User: An isoleucine on one helix of my target, a glutathione S-transferase from Sphingomonadales, lies against both CDR2 and CDR3 of a nanobody.

The target is MTHHLKLFHAYTACTRVTLTALEHVGAVYDDELLDMARGEHRAPEFLAVNSQGKVPSLLVDGALLTENGAILRWLDSEYPKAGLFPRTVSDIEYARQTGDLFWLSSGWHPYARAVKVPSLWTTGDIAPVRERGTQLVTGVVRQLEQRLAGQDWWYGSDWSIIDTYLWWACVNAEIGGFDLSAFGGIADWRARNEAHPSLVRALAREQAALQRKRSEYA

The starting nanobody is AVQLQASGGGFVQPGGSLRLSCAASGFTDNNYAPNWFRQAPGKEREFVSEILHVGIFPYYADSVKGRFTISRDNSKNTVYLQMNSLRAEDTATYYCAKIRIFGESDGNIVYWGQGTQVTVSS

Structure prediction before any mutation:
Amino acid sequence: MTHHLKLFHAYTACTRVTLTALEHVGAVYDDELLDMARGEHRAPEFLAVNSQGKVPSLLVDGALLTENGAILRWLDSEYPKAGLFPRTVSDIEYARQTGDLFWLSSGWHPYARAVKVPSLWTTGDIAPVRERGTQLVTGVVRQLEQRLAGQDWWYGSDWSIIDTYLWWACVNAEIGGFDLSAFGGIADWRARNEAHPSLVRALAREQAALQRKRSEYA
Amino acid sequence: AVQLQASGGGFVQPGGSLRLSCAASGFTDNNYAPNWFRQAPGKEREFVSEILHVGIFPYYADSVKGRFTISRDNSKNTVYLQMNSLRAEDTATYYCAKIRIFGESDGNIVYWGQGTQVTVSS
Repeated sequence: MTHHLKLFHAYTACTRVTLTALEHVGAVYDDELLDMARGEHRAPEFLAVNSQGKVPSLLVDGALLTENGAILRWLDSEYPKAGLFPRTVSDIEYARQTGDLFWLSSGWHPYARAVKVPSLWTTGDIAPVRERGTQLVTGVVRQLEQRLAGQDWWYGSDWSIIDTYLWWACVNAEIGGFDLSAFGGIADWRARNEAHPSLVRALAREQAALQRKRSEYA
Repeated sequence: AVQLQASGGGFVQPGGSLRLSCAASGFTDNNYAPNWFRQAPGKEREFVSEILHVGIFPYYADSVKGRFTISRDNSKNTVYLQMNSLRAEDTATYYCAKIRIFGESDGNIVYWGQGTQVTVSS
């Protein structure tokens, strides 16, 4: 059965991963961009959709599904031939992939957030938070360099949505002032991500939604 | 007070090029993104382009894609709009702006600069 899908997303948010996954699997979906600077994620209209006021929020036939990890696993199960994740030959491999998703949301994302928006973590001085975030992001980027020294993508020779998720947080930290250019070992991988057709389409989708928002400012 | 000043406009023949500049003391605040808008006589102001201080893809309105390039020089707190293959339809007053994109604001989300006139005519 084909589902009616609607994604709520925000400019530069982790919903870029969600959009990339939707584009990659060839899903038919509607989207709505929330203007976070105007507080649309806290407006009564959106809180009726998701009481936590967070994106991504995916409506699947009107039912709410949240968290990138859950959404990505659901899309992989609904579009098994699309290859969002590498095929696994064992339950332990599947569990390890799931562990990577948990780490992306519980580790990687918060590290990048500490660099980009340290004020979300403290009501005091932001400089120590940004400094610690920079140390943590540096550690992950160095591990990424080591992993990529012999292969094109995180899991090997084939792209997966994990590469988009890793990429997004790298760029998100860069928006907050992290210097990615200092890490030459990820340069080719970054370029491969940014040229990936599914990400190109996802960013085009985000930009079309953003143009509609910018026209409201005129 | 934030001061945004667009410059570089002028008269050009169709097919010509111009480069607009916008200097602003507030472009170092990473919570805002520089923008270009334009307003033709008798029309509403419309979006032209946006760039983050870093990021992958500058963003353009469909009407200018492939012809206009936005860029920035952070050391000079300046944003540029390179306009190539100009058409009569590009005739407008061009405004630079900054738009808040990160964190919530109780105040203005958009700050407008003074405009510069671009006239494309044979």

What surrounds that residue?

Reply: That is target Ile175, covered by binder Leu52, His53, Val54 and Phe102. Elsewhere, binder Glu50 and Glu104 form salt bridges with target Arg214 and Arg42, respectively. Numbering is sequential, without an antibody scheme. All structures and binding effects here are computed, not measured.

User: What happens if the binder has aspartate in place of Val54 and methionine in place of Glu104?

Reply: This mutant is predicted to weaken binding greatly, and cannot be placed reliably. Val54 lay against target Glu174 and Ile175, so aspartate may meet repulsion, while methionine cannot keep the salt bridge to target Arg42.

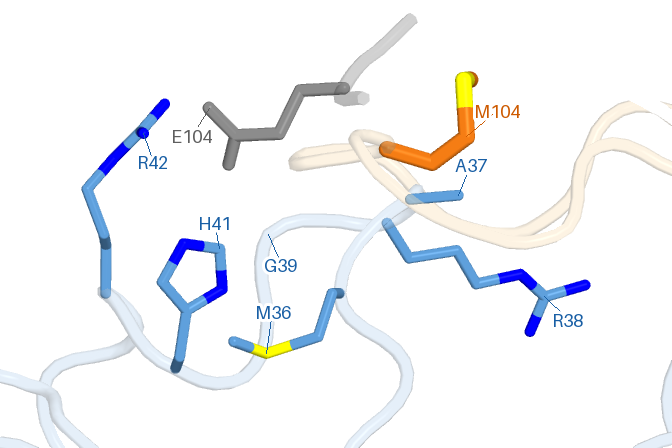
Methionine (orange) in place of Glu104 (gray), overlaid on the earlier pose near target His41 and Arg42 (blue). The close-ups each come from a single predicted structure, whose polar contacts are dashed; the discussion ignores those that don't recur across predictions.

User: And leucine in place of Arg100, with tryptophan in place of Gly103?

Reply: Predicted affinity is essentially unchanged. In CDR3, leucine keeps arginine's contact with target Ala37, and tryptophan reaches target Val117 without evident benefit.

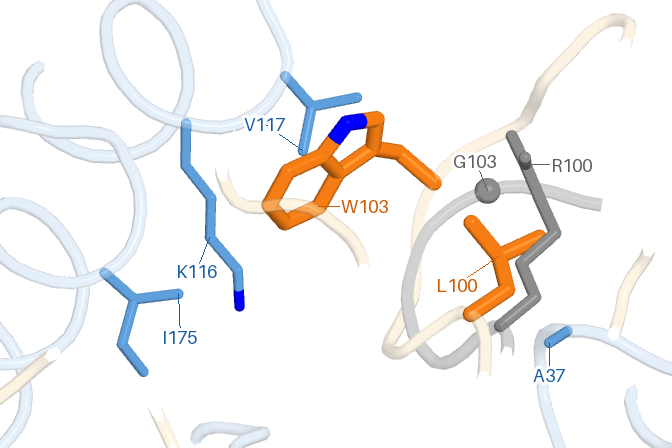
Leucine and tryptophan in place of Arg100 and Gly103, near target Ala37 and Val117.

User: What about tryptophan in place of His53 and methionine in place of Ser105?

Reply: They are expected to reduce affinity sharply, and no dependable pose emerges. His53 hydrogen-bonded to the backbone of target Ile175, where tryptophan may be too bulky. Ser105 only grazed target Ala37.

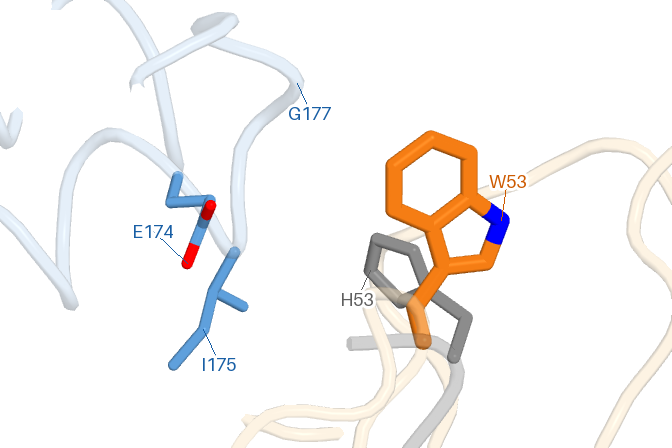
Tryptophan in place of His53, near target Glu174 and Ile175.

User: Tyrosine in place of Asn30, plus arginine in place of Ile99?

Reply: The pair is predicted to impair binding severely, leaving the pose uncertain. Ile99 rested on target Arg214 and Tyr217, so arginine could bring like charges together. Asn30, in CDR1, scarcely reached target Ile175.

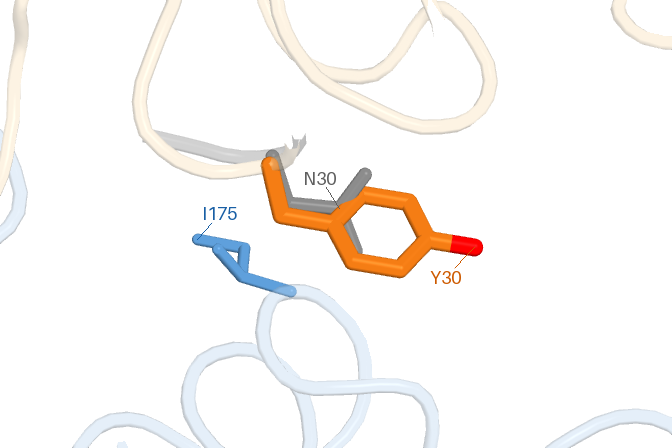
Tyrosine in place of Asn30, overlaid on the earlier pose beside target Ile175.

User: How do proline in place of His53 and histidine in place of Ile109 fare?

Reply: They are predicted to improve binding, and this mutant replaces the starting design as the reference. Pro53 loses the hydrogen bond but stays against target Ile175. His109 leaves target Tyr217, keeps Arg38 and hydrogen-bonds to the backbone of Ala37. That bond may anchor CDR3, though either mutation could be responsible.

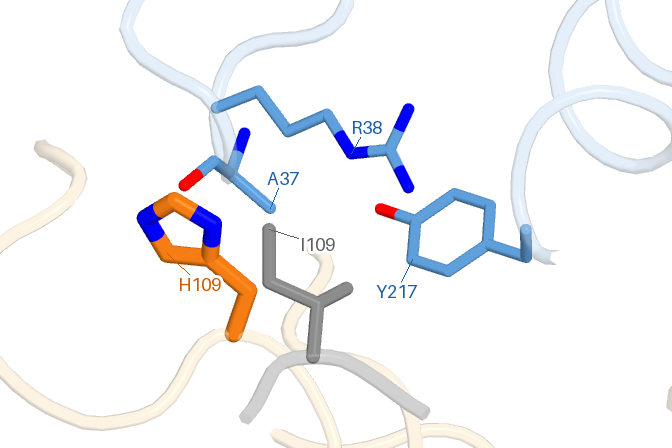
Histidine in place of Ile109, near target Ala37, Arg38 and Tyr217.

User: What of glycine in place of Arg100 and aspartate in place of Ser105?

Reply: Affinity is expected to stay about level. Gly100 only brushes target Ala37, and position 105 remains unengaged. Binder Glu104 loses its salt bridge and His109 its hydrogen bond, perhaps offset by hydrogen bonds from binder Tyr59 to target Gln207 and Gln211.

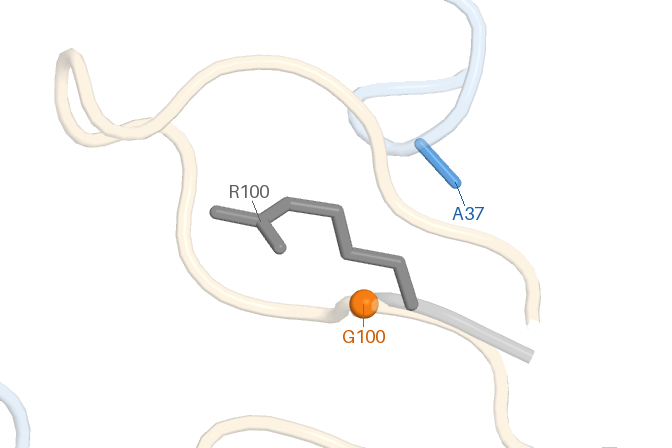
Glycine in place of Arg100, beside target Ala37.

User: And aspartate in place of Glu104, with lysine in place of Ser105?

Reply: This is predicted to weaken binding greatly. The shorter Asp104 loses the salt bridge to target Arg42, while Lys105 puts a positive charge near that arginine, probably repelling it.

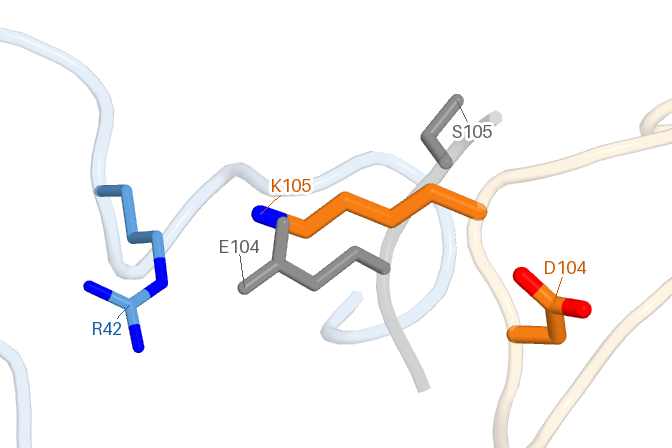
Aspartate and lysine in place of Glu104 and Ser105 near target Arg42, with the old binder overlaid on the new pose.

User: Glutamine in place of Glu50, and glutamate in place of Phe102?

Reply: Together they are expected to reduce affinity. Gln50 hydrogen-bonds to target Tyr11 and Arg214 but cannot form the salt bridge. Glu102 pairs with target Lys116 yet loses the ring's contact with Val117. The new charge pair apparently fails to repay those losses.

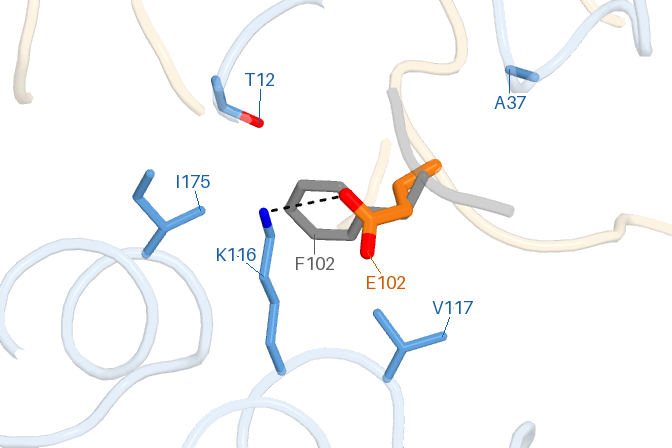
Glutamate in place of Phe102, near target Lys116 and Val117.

User: What about tyrosine in place of Val54 and threonine in place of Ile56?

Reply: These CDR2 mutations are predicted to strengthen binding, and both enter the reference. The pose shifts, with Tyr54 leaving target Glu174 to spread across Ile175, Gly176 and Gly177. Glycines expose backbone that a flat ring can cover, which may explain the gain. Thr56 only skims target Glu174, where isoleucine sat snugly.

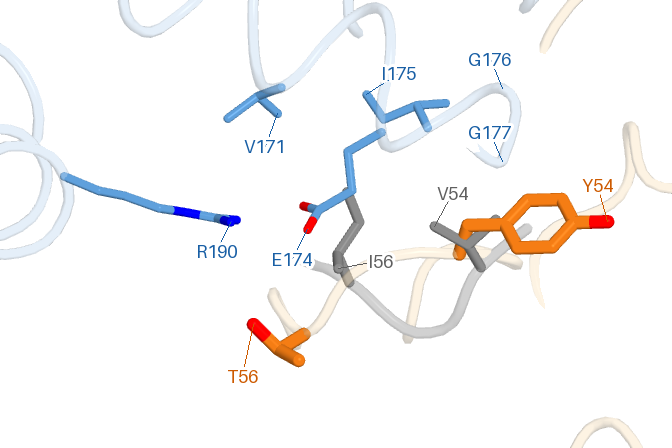
Tyrosine and threonine in place of Val54 and Ile56, near target Glu174, Ile175, Gly176 and Gly177.

User: Tryptophan in place of Asn31, with serine in place of Glu50?

Reply: This mutant is predicted to impair binding severely. Trp31 gains contact with target Lys116 and Gly176, but Ser50 gives up both the hydrogen bond to target Tyr11 and the salt bridge to Arg214. Those losses probably dominate.

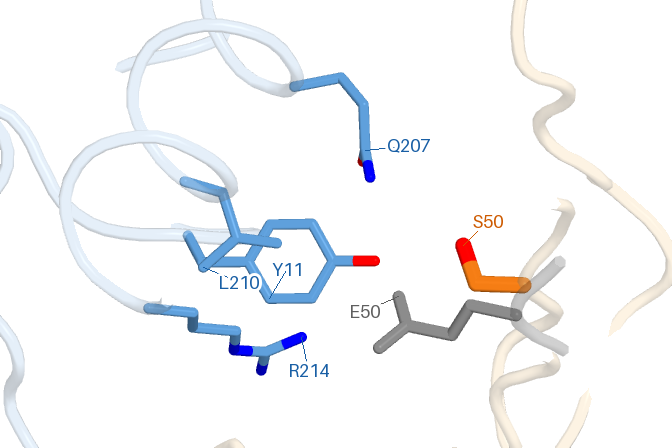
Serine in place of Glu50, near target Tyr11, Gln207 and Arg214.

User: How about valine in place of Pro53 and tryptophan in place of Phe102?

Reply: Binding is predicted to remain much the same. Neither residue at 53 makes lasting contact in this pose, and tryptophan meets target Lys116 and Ile175 as phenylalanine did, suggesting either ring serves.

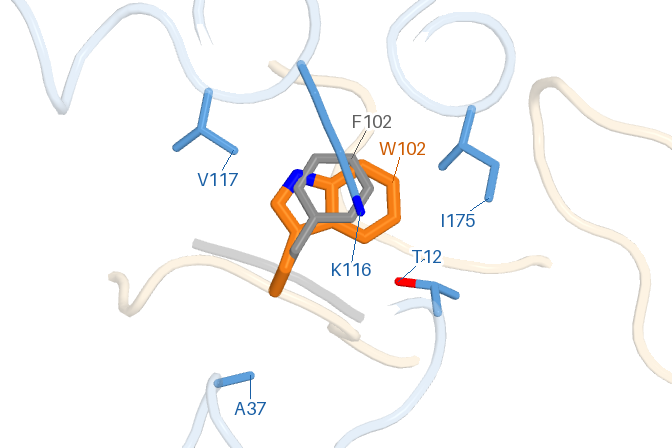
Tryptophan in place of Phe102, near target Lys116 and Ile175.

User: And aspartate in place of Pro34, with isoleucine in place of Thr56?

Reply: They are expected to enhance affinity, making this the reference. Ile56 settles against target Glu174 and Ile175, offering more nonpolar surface than threonine, and binder Pro53 regains its contact with Ile175. Position 34, in CDR1, stays off the target, so contacts cannot explain any contribution it makes.

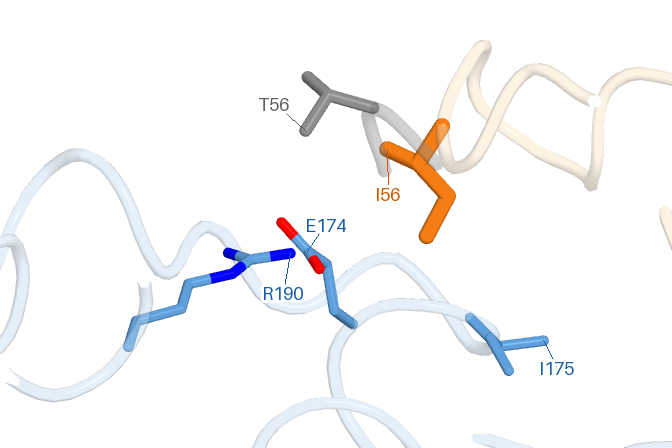
Isoleucine in place of Thr56, near target Glu174, Ile175 and Arg190.

User: What follows from valine in place of Tyr54 and proline in place of His109?

Reply: They are predicted to weaken binding drastically, with no trustworthy pose. Valine presumably cannot cover the target's glycines, and proline cannot donate a hydrogen bond to target Ala37.

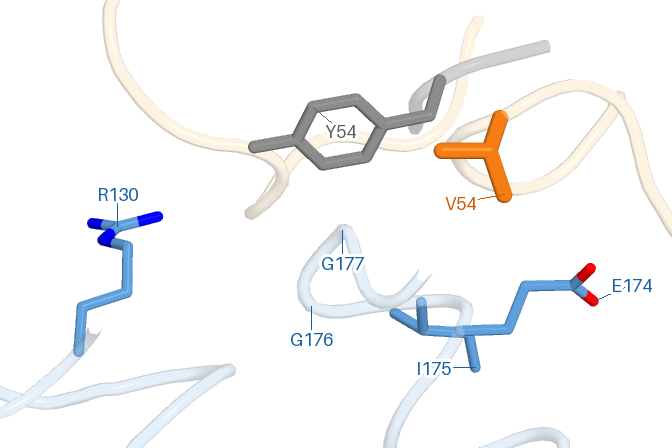
Valine in place of Tyr54, near target Ile175, Gly176 and Gly177.

User: Tryptophan in place of Ile56, plus glutamine in place of Glu104?

Reply: The combination is expected to reduce affinity steeply. Trp56 keeps target Glu174 but loses Ile175, as does binder Phe102. Neutral Gln104 forfeits the salt bridge to target Arg42, so both patches may suffer.

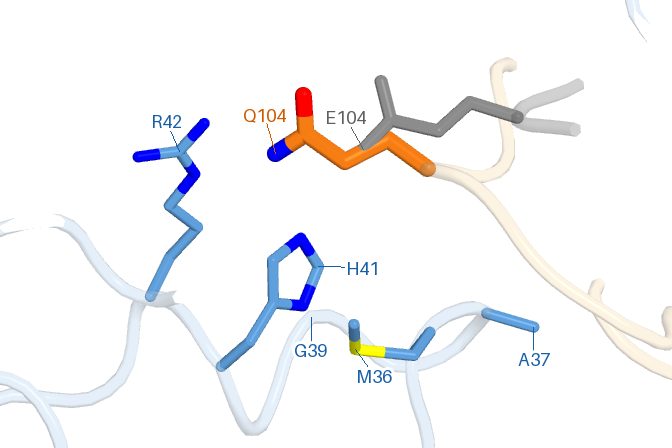
Glutamine in place of Glu104, near target Met36, Ala37 and Arg42.

User: What about serine in place of Arg100 and glutamine in place of Gly103?

Reply: These are predicted to impair binding. Ser100 loosens the contact with target Ala37, and Gln103 only grazes target Met36 and His41. The pose shifts, parting binder Ile101 from target Tyr11 and binder Phe102 from target Ile175, which may be the real cost.

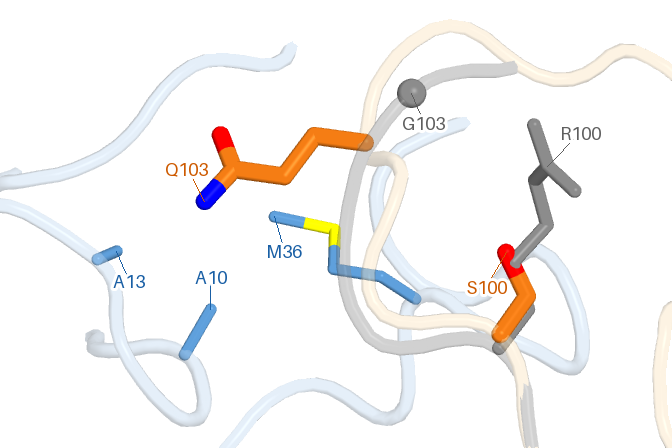
Serine and glutamine in place of Arg100 and Gly103 near target Met36, with the old binder overlaid on the new pose.

User: And methionine in place of Leu52, with phenylalanine in place of Tyr59?

Reply: This mutant is expected to reduce affinity. Leu52 spanned target Tyr11 and Ile175, whereas methionine holds only Tyr11, hinting that the branched shape fits better. Phe59 still meets target Gln207, though its missing hydroxyl could matter too.

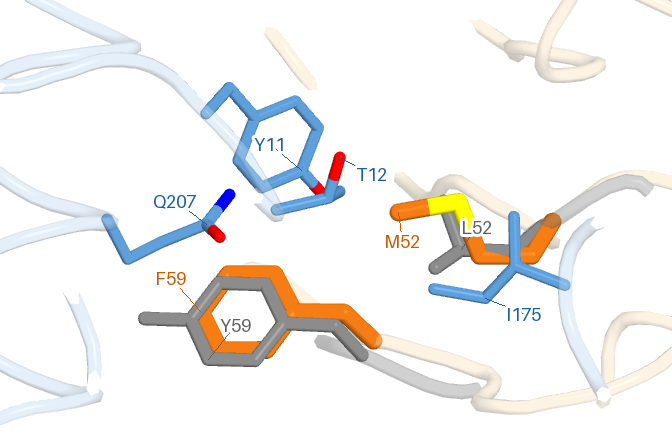
Methionine and phenylalanine in place of Leu52 and Tyr59, near target Tyr11, Ile175 and Gln207.

User: Aspartate in place of Glu104, with proline in place of His109?

Reply: The pair is predicted to weaken binding. Asp104 hardly reaches target Arg42, and Pro109 stays against target Ala37 and Arg38 without the hydrogen bond. Binder Arg100 now bonds to that alanine's backbone, possibly softening the loss.

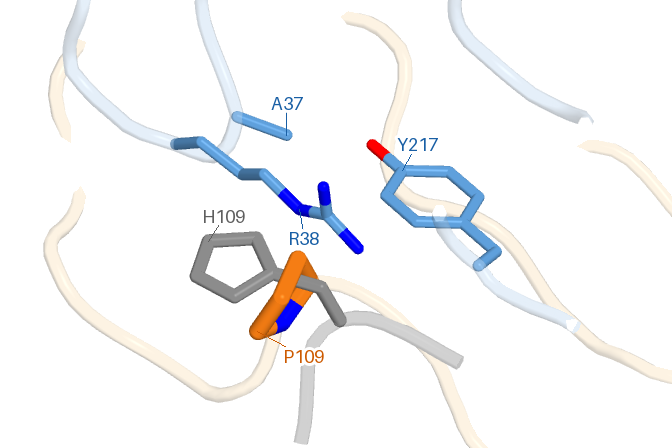
Proline in place of His109, near target Ala37 and Arg38.

User: Which design ranks highest overall?

Reply: The one with aspartate in place of Pro34, proline in place of His53, tyrosine in place of Val54 and histidine in place of Ile109. Together these are predicted to improve binding greatly over the start.

Its sequence is AVQLQASGGGFVQPGGSLRLSCAASGFTDNNYADNWFRQAPGKEREFVSEILPYGIFPYYADSVKGRFTISRDNSKNTVYLQMNSLRAEDTATYYCAKIRIFGESDGNHVYWGQGTQVTVSS

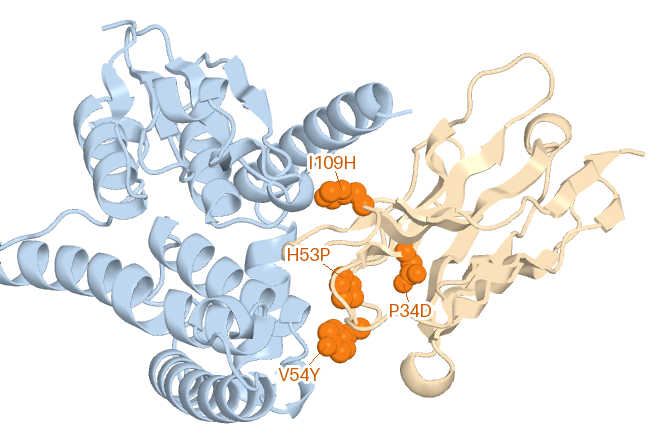
The final complex, with the target pale blue, the binder pale orange and side chains that differ from the start as orange spheres.

User: So what does this target want from a binder?

Reply: The predictions favor nonpolar cover around target Ile175, supplied by binder Leu52, Pro53, Ile56 and an aromatic ring at 102, with Tyr54 extending over the neighboring glycines. They also favor glutamate at binder position 50 for target Tyr11 and Arg214, glutamate at 104 for target Arg42, and a hydrogen-bond donor at 109 for the backbone of target Ala37.

Because the mutations come in pairs, these preferences are inferences, and one mutant loses the Arg42 salt bridge at no predicted net cost. Even so, the predictions argue against shortening or neutralizing either glutamate, putting positive charge at binder positions 99 or 105 near the target's arginines, placing acids at 54 or 102, or crowding 53 or 56 with tryptophan.